Point mutations in a nanobody designed against RNA polymerase subunit sigma-70

Target, sigma-70 from Alphaproteobacteria (possibly a single domain): MTGRIAKSPPAGRLYDELLVTLVQAGDRRAGERLAARWQPRLARTARRLLGDDEAALGVVQEAWLSILRGIGSLRDPSRFAPWAFGILRRRCADHIRKAQSARRHSGECTQEPIVAAMADEALAIREAFAALPADQRLAAQLFFVEGLTLAEIAEVQEVPVGTAKTRLFHARRKLKAALIGDDT

Starting nanobody (VHH): EVQLVESGGGLVQPGRSLTLSCAASGFTSSPYEEGWYRQAPGKQRELVALILYFVTDYADSVKGRFTISRDNAKNSIYLQMNSLRPEDTALYYCAKSDLSGGDPDSGEYQYWGQGTQVTVSS

The site is mostly helical and draws on two stretches of the target, Val23 to Ala35 and Gln61 to Ser73. Target Trp64, Leu65 and Leu68 offer nonpolar surface, while Arg28 and Arg69 carry positive charge. Numbering is sequential along each chain and follows no antibody scheme. All structures and binding changes are computed from a model of the interface, not measured. Each trial mutates the best binder so far, called the parent.

Trial 1 makes p.Phe54Trp in CDR2, where the phenylalanine rests against target Gly31, Ala35, Trp64 and Leu68. Per the model, the mutation probably leaves recognition of the target intact. Tryptophan keeps all of these contacts except Gly31, although binder Tyr53 loses target Val23 and binder Leu52 loses target Arg69. The site seems to accept a larger aromatic ring without benefiting from it, and the starting design remains the parent.

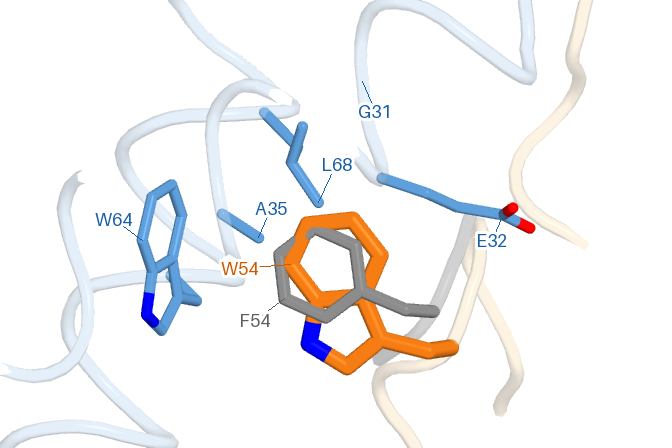
Close-up of p.Phe54Trp, with the old side chain gray, the new one orange, and target Gly31, Glu32, Ala35, Trp64 and Leu68 blue. These views use one predicted model apiece and draw its polar contacts as dashes; a bond that most other predictions lack is treated as absent in the text.

Trial 2 makes p.Ser30Gly in CDR1, at a serine that grazes target Ala25 and Gly26. Versus the parent, the variant is predicted to be the stronger binder. Glycine touches the same residues just as lightly, while binder Asp103 in CDR3 gains packing against target Arg69. The local contacts do not explain the improvement, though a more flexible backbone may let the binder settle better. This variant becomes the parent.

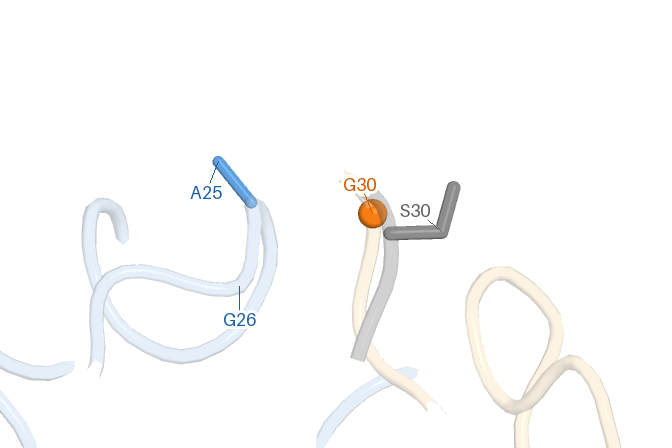
The p.Ser30Gly mutation beside target Ala25 and Gly26.

Trial 3 makes p.Phe54Glu, replacing the ring that meets target Gly31, Ala35, Trp64 and Leu68. Applied to this binder, the mutation is expected to yield a far looser complex. The model cannot place the variant with confidence, so its contacts are unknown. A carboxylate is costly to strip of water and probably suits this nonpolar patch poorly.

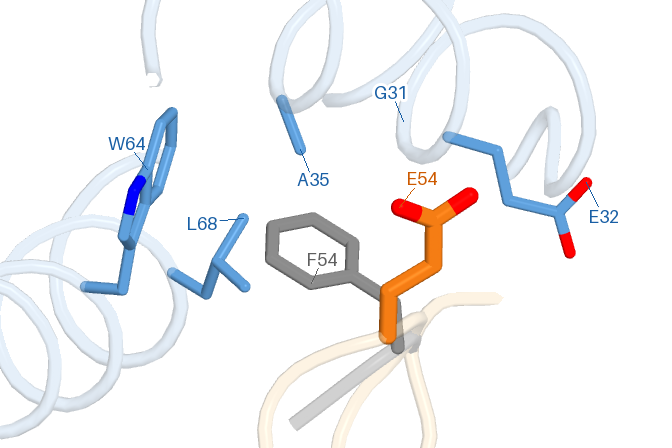
The p.Phe54Glu mutation with target Gly31, Glu32, Ala35, Trp64 and Leu68.

Trial 4 makes p.Gly102Ala in CDR3, where the glycine brushes target Arg69, Gly72 and Ser73. Carrying this mutation, the binder is predicted to attach much less firmly. Alanine finds no lasting contact, and binder Asp103 loses both its packing and its main-chain hydrogen bond with target Arg69, which binder Pro104 now touches. Even a methyl group may be enough to alter the shape of this loop.

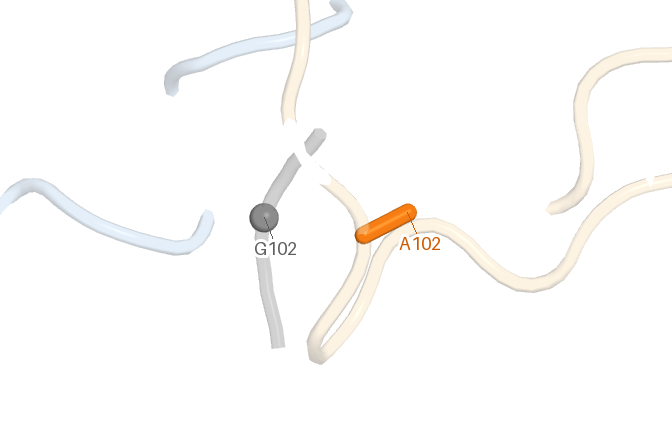
The p.Gly102Ala mutation, with the parent overlaid on the new pose and no target residue near enough to draw.

Trial 5 makes p.Gly101Ser at the adjacent glycine, which lightly touches target Gly72 and Ser73. Under this mutation, modelled binding is worse. Serine does not engage the target steadily, and binder Leu99 and Asp103 both lose their hold on target Arg69. The loop may depend on backbone angles that glycine adopts more readily than other residues.

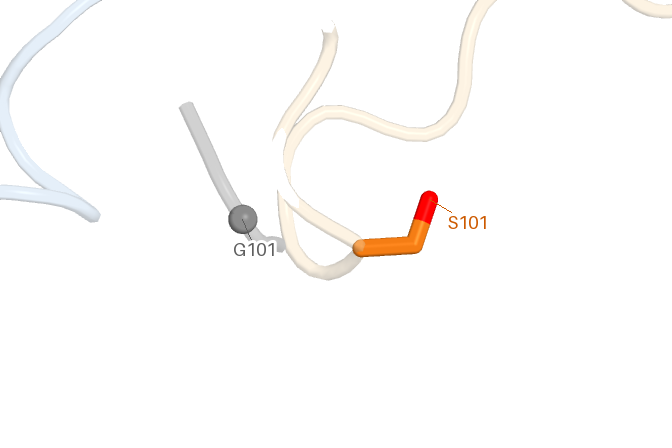
The p.Gly101Ser mutation, with the parent overlaid on the new pose and no target residue in range.

Trial 6 makes p.Gly102His, at the glycine that skims target Arg69, Gly72 and Ser73. Once histidine is in the sequence, predicted affinity is much lower. It makes no stable contact, and binder Pro31, Glu34 and Leu99 lose interactions with target Gln24, Arg28 and Arg69, respectively. Since both a small and a large replacement fare badly, the likely cause is the loss of glycine itself.

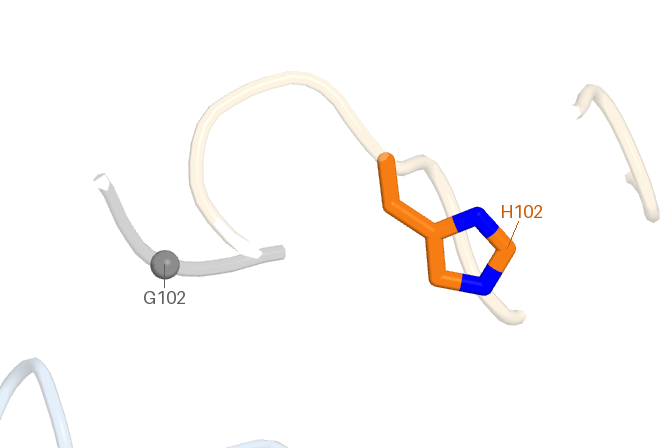
The p.Gly102His mutation, with the parent superposed on the new pose and no target residue close enough to show.

Trial 7 makes p.Leu52Ile in CDR2, where the leucine lies against target Leu65, Leu68 and Arg69. Per the model, this probably impairs recognition of the target. Isoleucine keeps the two leucine contacts but loses Arg69. Binder Glu34 also loses its salt bridge to target Arg28, and binder Asp103 its hydrogen bond to target Arg69. The two isomers are similarly hydrophobic, so the difference probably lies in shape, as isoleucine branches closer to the backbone.

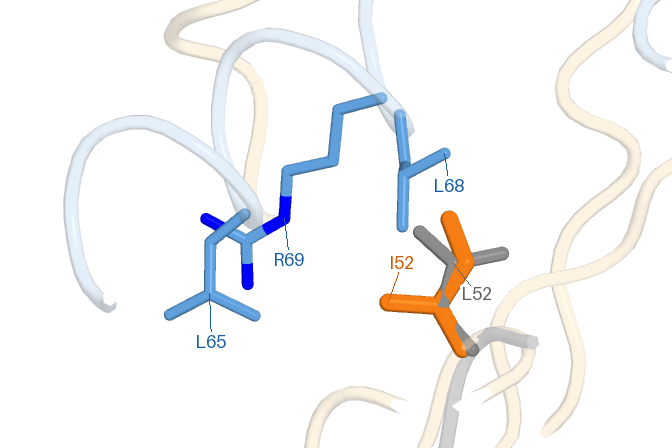
The p.Leu52Ile mutation with target Leu65, Leu68 and Arg69.

Trial 8 makes p.Tyr53Val. This CDR2 tyrosine hydrogen-bonds to the backbone of target Val23 and contacts Val23, Gly26, Arg28 and Leu68. Versus the parent, the variant is predicted to be much the weaker binder. Valine reaches only target Gly31 and Leu68, and binder Asp103 releases target Arg69. A new salt bridge from binder Asp105 to target Arg91 apparently cannot make up for the broad ring and its hydrogen bond.

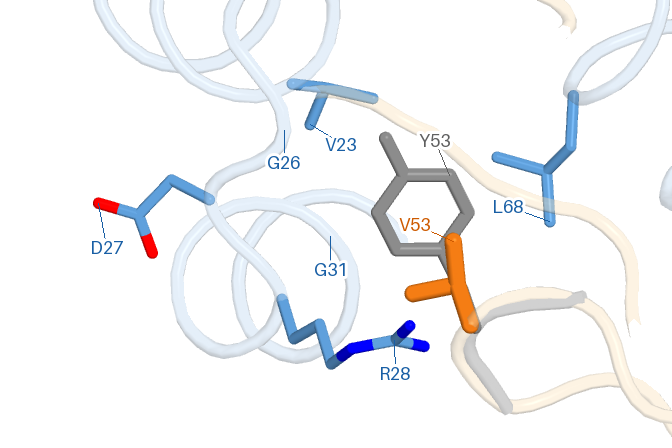
The p.Tyr53Val mutation with target Val23, Gly26, Asp27, Arg28, Gly31 and Leu68.

Trial 9 makes p.Phe54Leu, at the ring seated among target Gly31, Ala35, Trp64 and Leu68. Applied to the parent, it yields a far looser binder in the model. Leucine gives up all of those contacts and meets target Glu32 instead. Hydrophobicity alone seems insufficient here: with tryptophan tolerated and both leucine and glutamate penalized, the patch appears to need a large, flat ring.

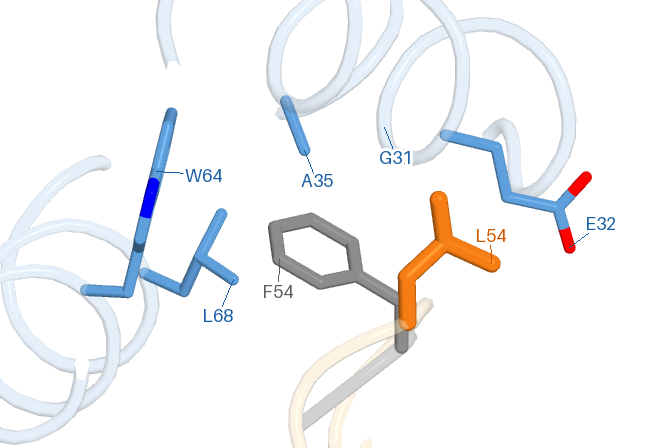
The p.Phe54Leu mutation with target Gly31, Glu32, Ala35, Trp64 and Leu68.

Trial 10 makes p.Leu50Arg, at a CDR2 leucine that in the current parent only grazes target Leu65 and Arg69. Carrying arginine here, the binder is expected to attach far less firmly. The new side chain presses against target Arg69, bringing two positive charges together. Their repulsion probably outweighs the added packing, including that gained by binder Glu33 on the same target residue.

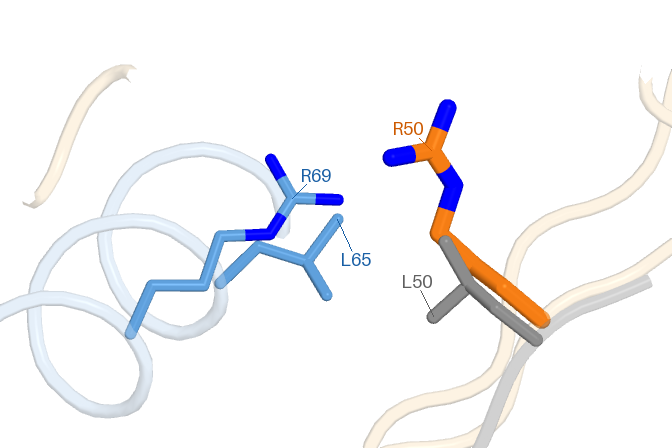
The p.Leu50Arg mutation beside target Leu65 and Arg69.

Trial 11 makes p.Leu52Thr, at the leucine spanning target Leu65, Leu68 and Arg69. Under this mutation, computed binding is far worse. No reliable arrangement of the complex emerges. Threonine branches near the backbone as isoleucine does, but is also smaller and polar, which may account for the heavier penalty.

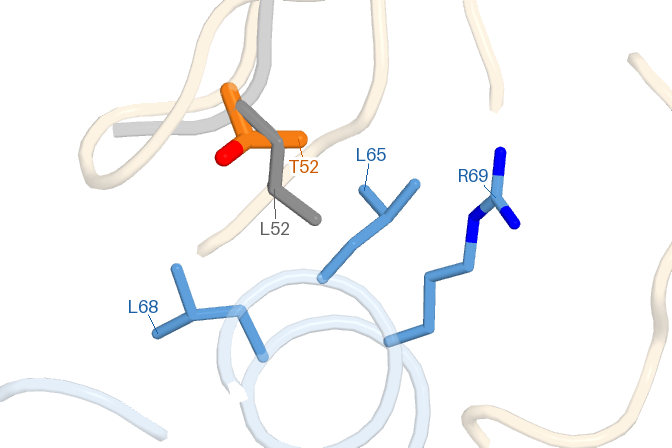
The p.Leu52Thr variant laid onto the parent's pose, with target Leu65, Leu68 and Arg69.

Trial 12 makes p.Pro31Gly in CDR1, where the proline sits against target Gln24 and Gly26. Once this mutation is in place, predicted affinity is much lower. The new glycine retains only a faint contact with target Gly26, and binder Asp103 parts from target Arg69. Removing the ring takes away nonpolar surface and, next to binder Gly30, may leave the loop too mobile.

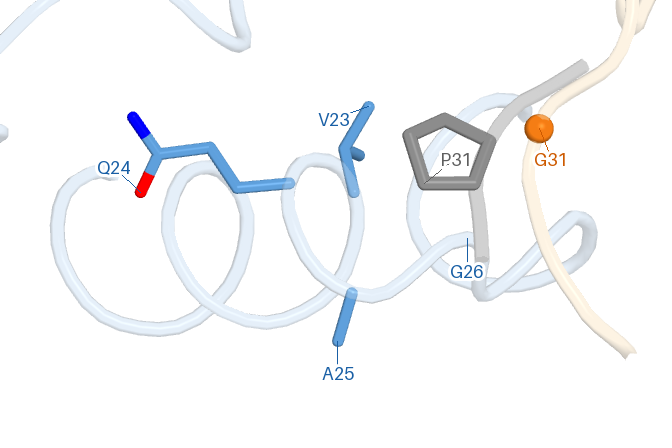
The p.Pro31Gly mutation with target Val23, Gln24, Ala25 and Gly26.

Trial 13 makes p.Leu52Asp, again replacing the side chain that contacts target Leu65, Leu68 and Arg69. Per the model, it probably impairs recognition severely. The variant cannot be positioned with any certainty. Although aspartate could in principle pair with target Arg69, a short, charged group is probably a poor cover for the neighboring target leucines.

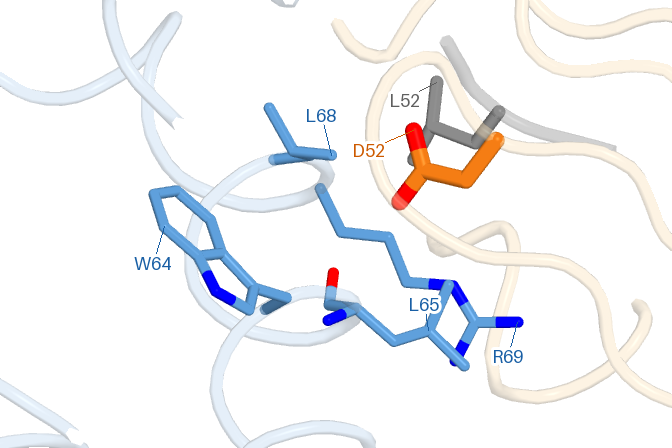
The p.Leu52Asp variant laid onto the parent's pose, with target Trp64, Leu65, Leu68 and Arg69.

Trial 14 makes p.Gly101Leu, at the CDR3 glycine just within reach of target Gly72 and Ser73. Versus the parent, the variant is predicted to be the weaker binder. Leucine finds no steady partner, binder Asp103 loses its grip on target Arg69, and binder Pro31 leaves target Gln24. The resemblance to the serine result suggests that loop conformation matters more here than side-chain polarity.

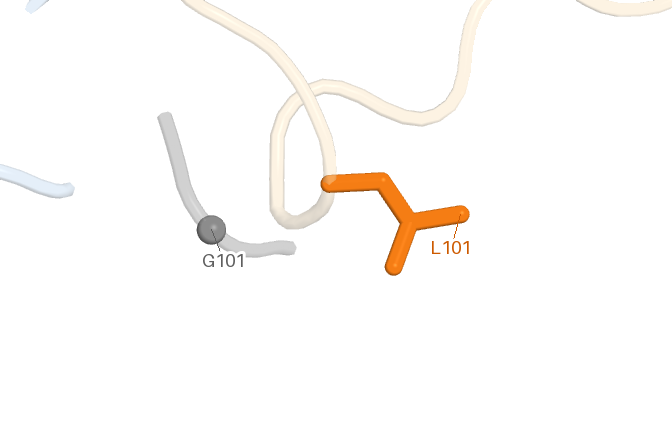
The p.Gly101Leu mutation, with the parent overlaid on the new pose and no target residue near enough to appear.

Trial 15 makes p.Pro31Leu, at the proline resting on target Gln24 and Gly26. Applied to the parent, it is predicted to yield a tighter binder. Leucine makes light contacts across both target stretches, with Val23, Gln24, Gly26, Leu68, Ile71 and Gly72. Binder Tyr53 gains hydrogen bonds to the backbones of target Gly26 and Asp27 and packs against Asp27, while it loses target Leu68 and binder Leu52 loses target Leu65. The benefit may come from both the wider reach of leucine and the reseated tyrosine. This variant, which retains Gly30, becomes the parent.

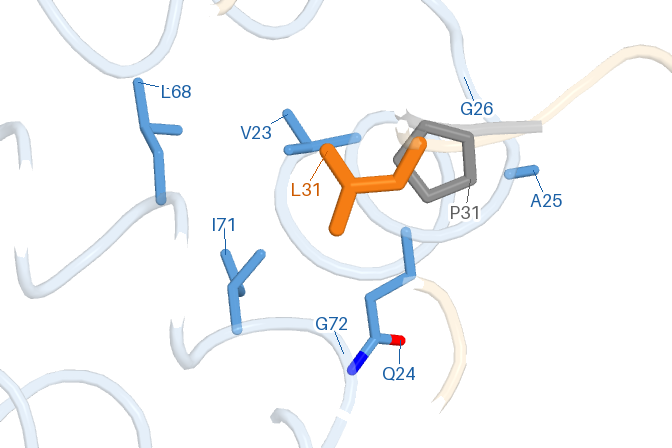
The p.Pro31Leu mutation with target Val23 to Gly26, Leu68, Ile71 and Gly72.

Trial 16 makes p.Glu34Trp in CDR1. The glutamate, salt-bridged to target Arg28 in the starting design, only brushes it in the current parent. Carrying tryptophan here, the binder is predicted to attach much less firmly. The ring makes no sustained target contact, although binder Asp57 and Asn72 gain contacts with target Leu65 and Arg28, respectively. The contacts do not explain so large a loss; the glutamate may supply longer-range attraction, or the ring may crowd the binder's own loops.

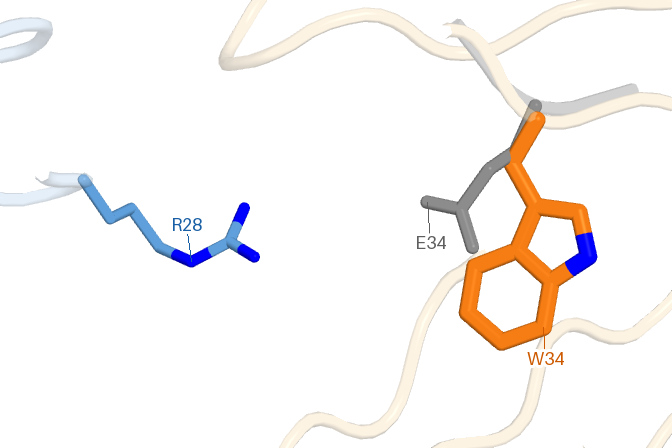
The p.Glu34Trp mutation with target Arg28.

Trial 17 makes p.Leu31Asn, at the leucine that lightly touches target Val23, Gln24, Gly26, Leu68, Ile71 and Gly72. Once asparagine is in the sequence, computed affinity is much lower. It hydrogen-bonds to the backbone of target Val23, but the wider contacts vanish, and binder Tyr53 returns to target Leu68 while losing its bonds to target Gly26 and Asp27. Together with the glycine result, this suggests that the position needs nonpolar bulk, which leucine supplies better than proline.

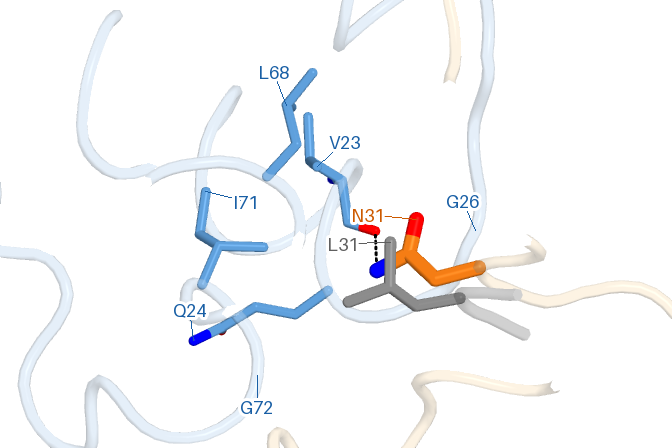
The p.Leu31Asn mutation with target Val23, Gln24, Gly26, Leu68, Ile71 and Gly72.

The best design overall is p.Ser30Gly + p.Pro31Leu. It is predicted to bind far better than the starting nanobody, and its interface is modelled with confidence.

Final nanobody: EVQLVESGGGLVQPGRSLTLSCAASGFTSGLYEEGWYRQAPGKQRELVALILYFVTDYADSVKGRFTISRDNAKNSIYLQMNSLRPEDTALYYCAKSDLSGGDPDSGEYQYWGQGTQVTVSS

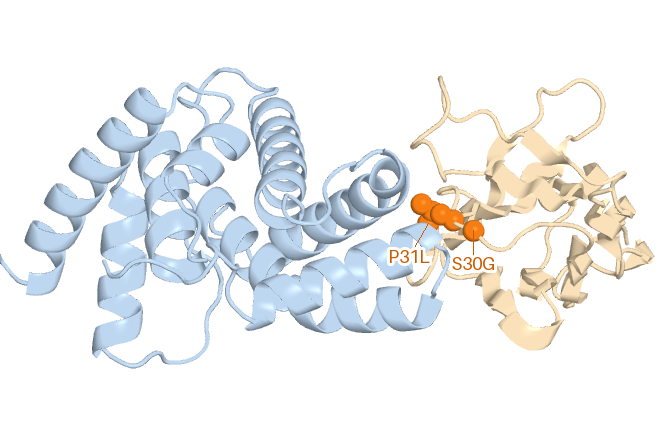
The whole final complex, with the target pale blue, the binder pale orange and the mutated positions 30 and 31 as orange spheres.

For this target, the predictions favor an interface centered on CDR2. Binder position 52 does best with leucine against target Leu68 and Arg69, position 53 with tyrosine hydrogen-bonded to the backbone of target Val23, Gly26 and Asp27, and position 54 with an aromatic ring against target Ala35, Trp64 and Leu68. Binder Val55 and Thr56 extend the contact toward target Leu65 and Gln61, while binder Glu33, Leu99 and Asp103 hold target Arg69 through a salt bridge, packing and a main-chain hydrogen bond, although these five positions are untested.

Around this core, the predictions favor a binder with glycine at 30, leucine at 31, glutamate retained at 34, and glycines at 101 and 102, which appear to keep CDR3 against target Arg69. They disfavor polar or beta-branched replacements at 52, loss of the ring at 53 or 54, positive charge at 50, tryptophan at 34, glycine or asparagine at 31, and added side chains at 101 or 102.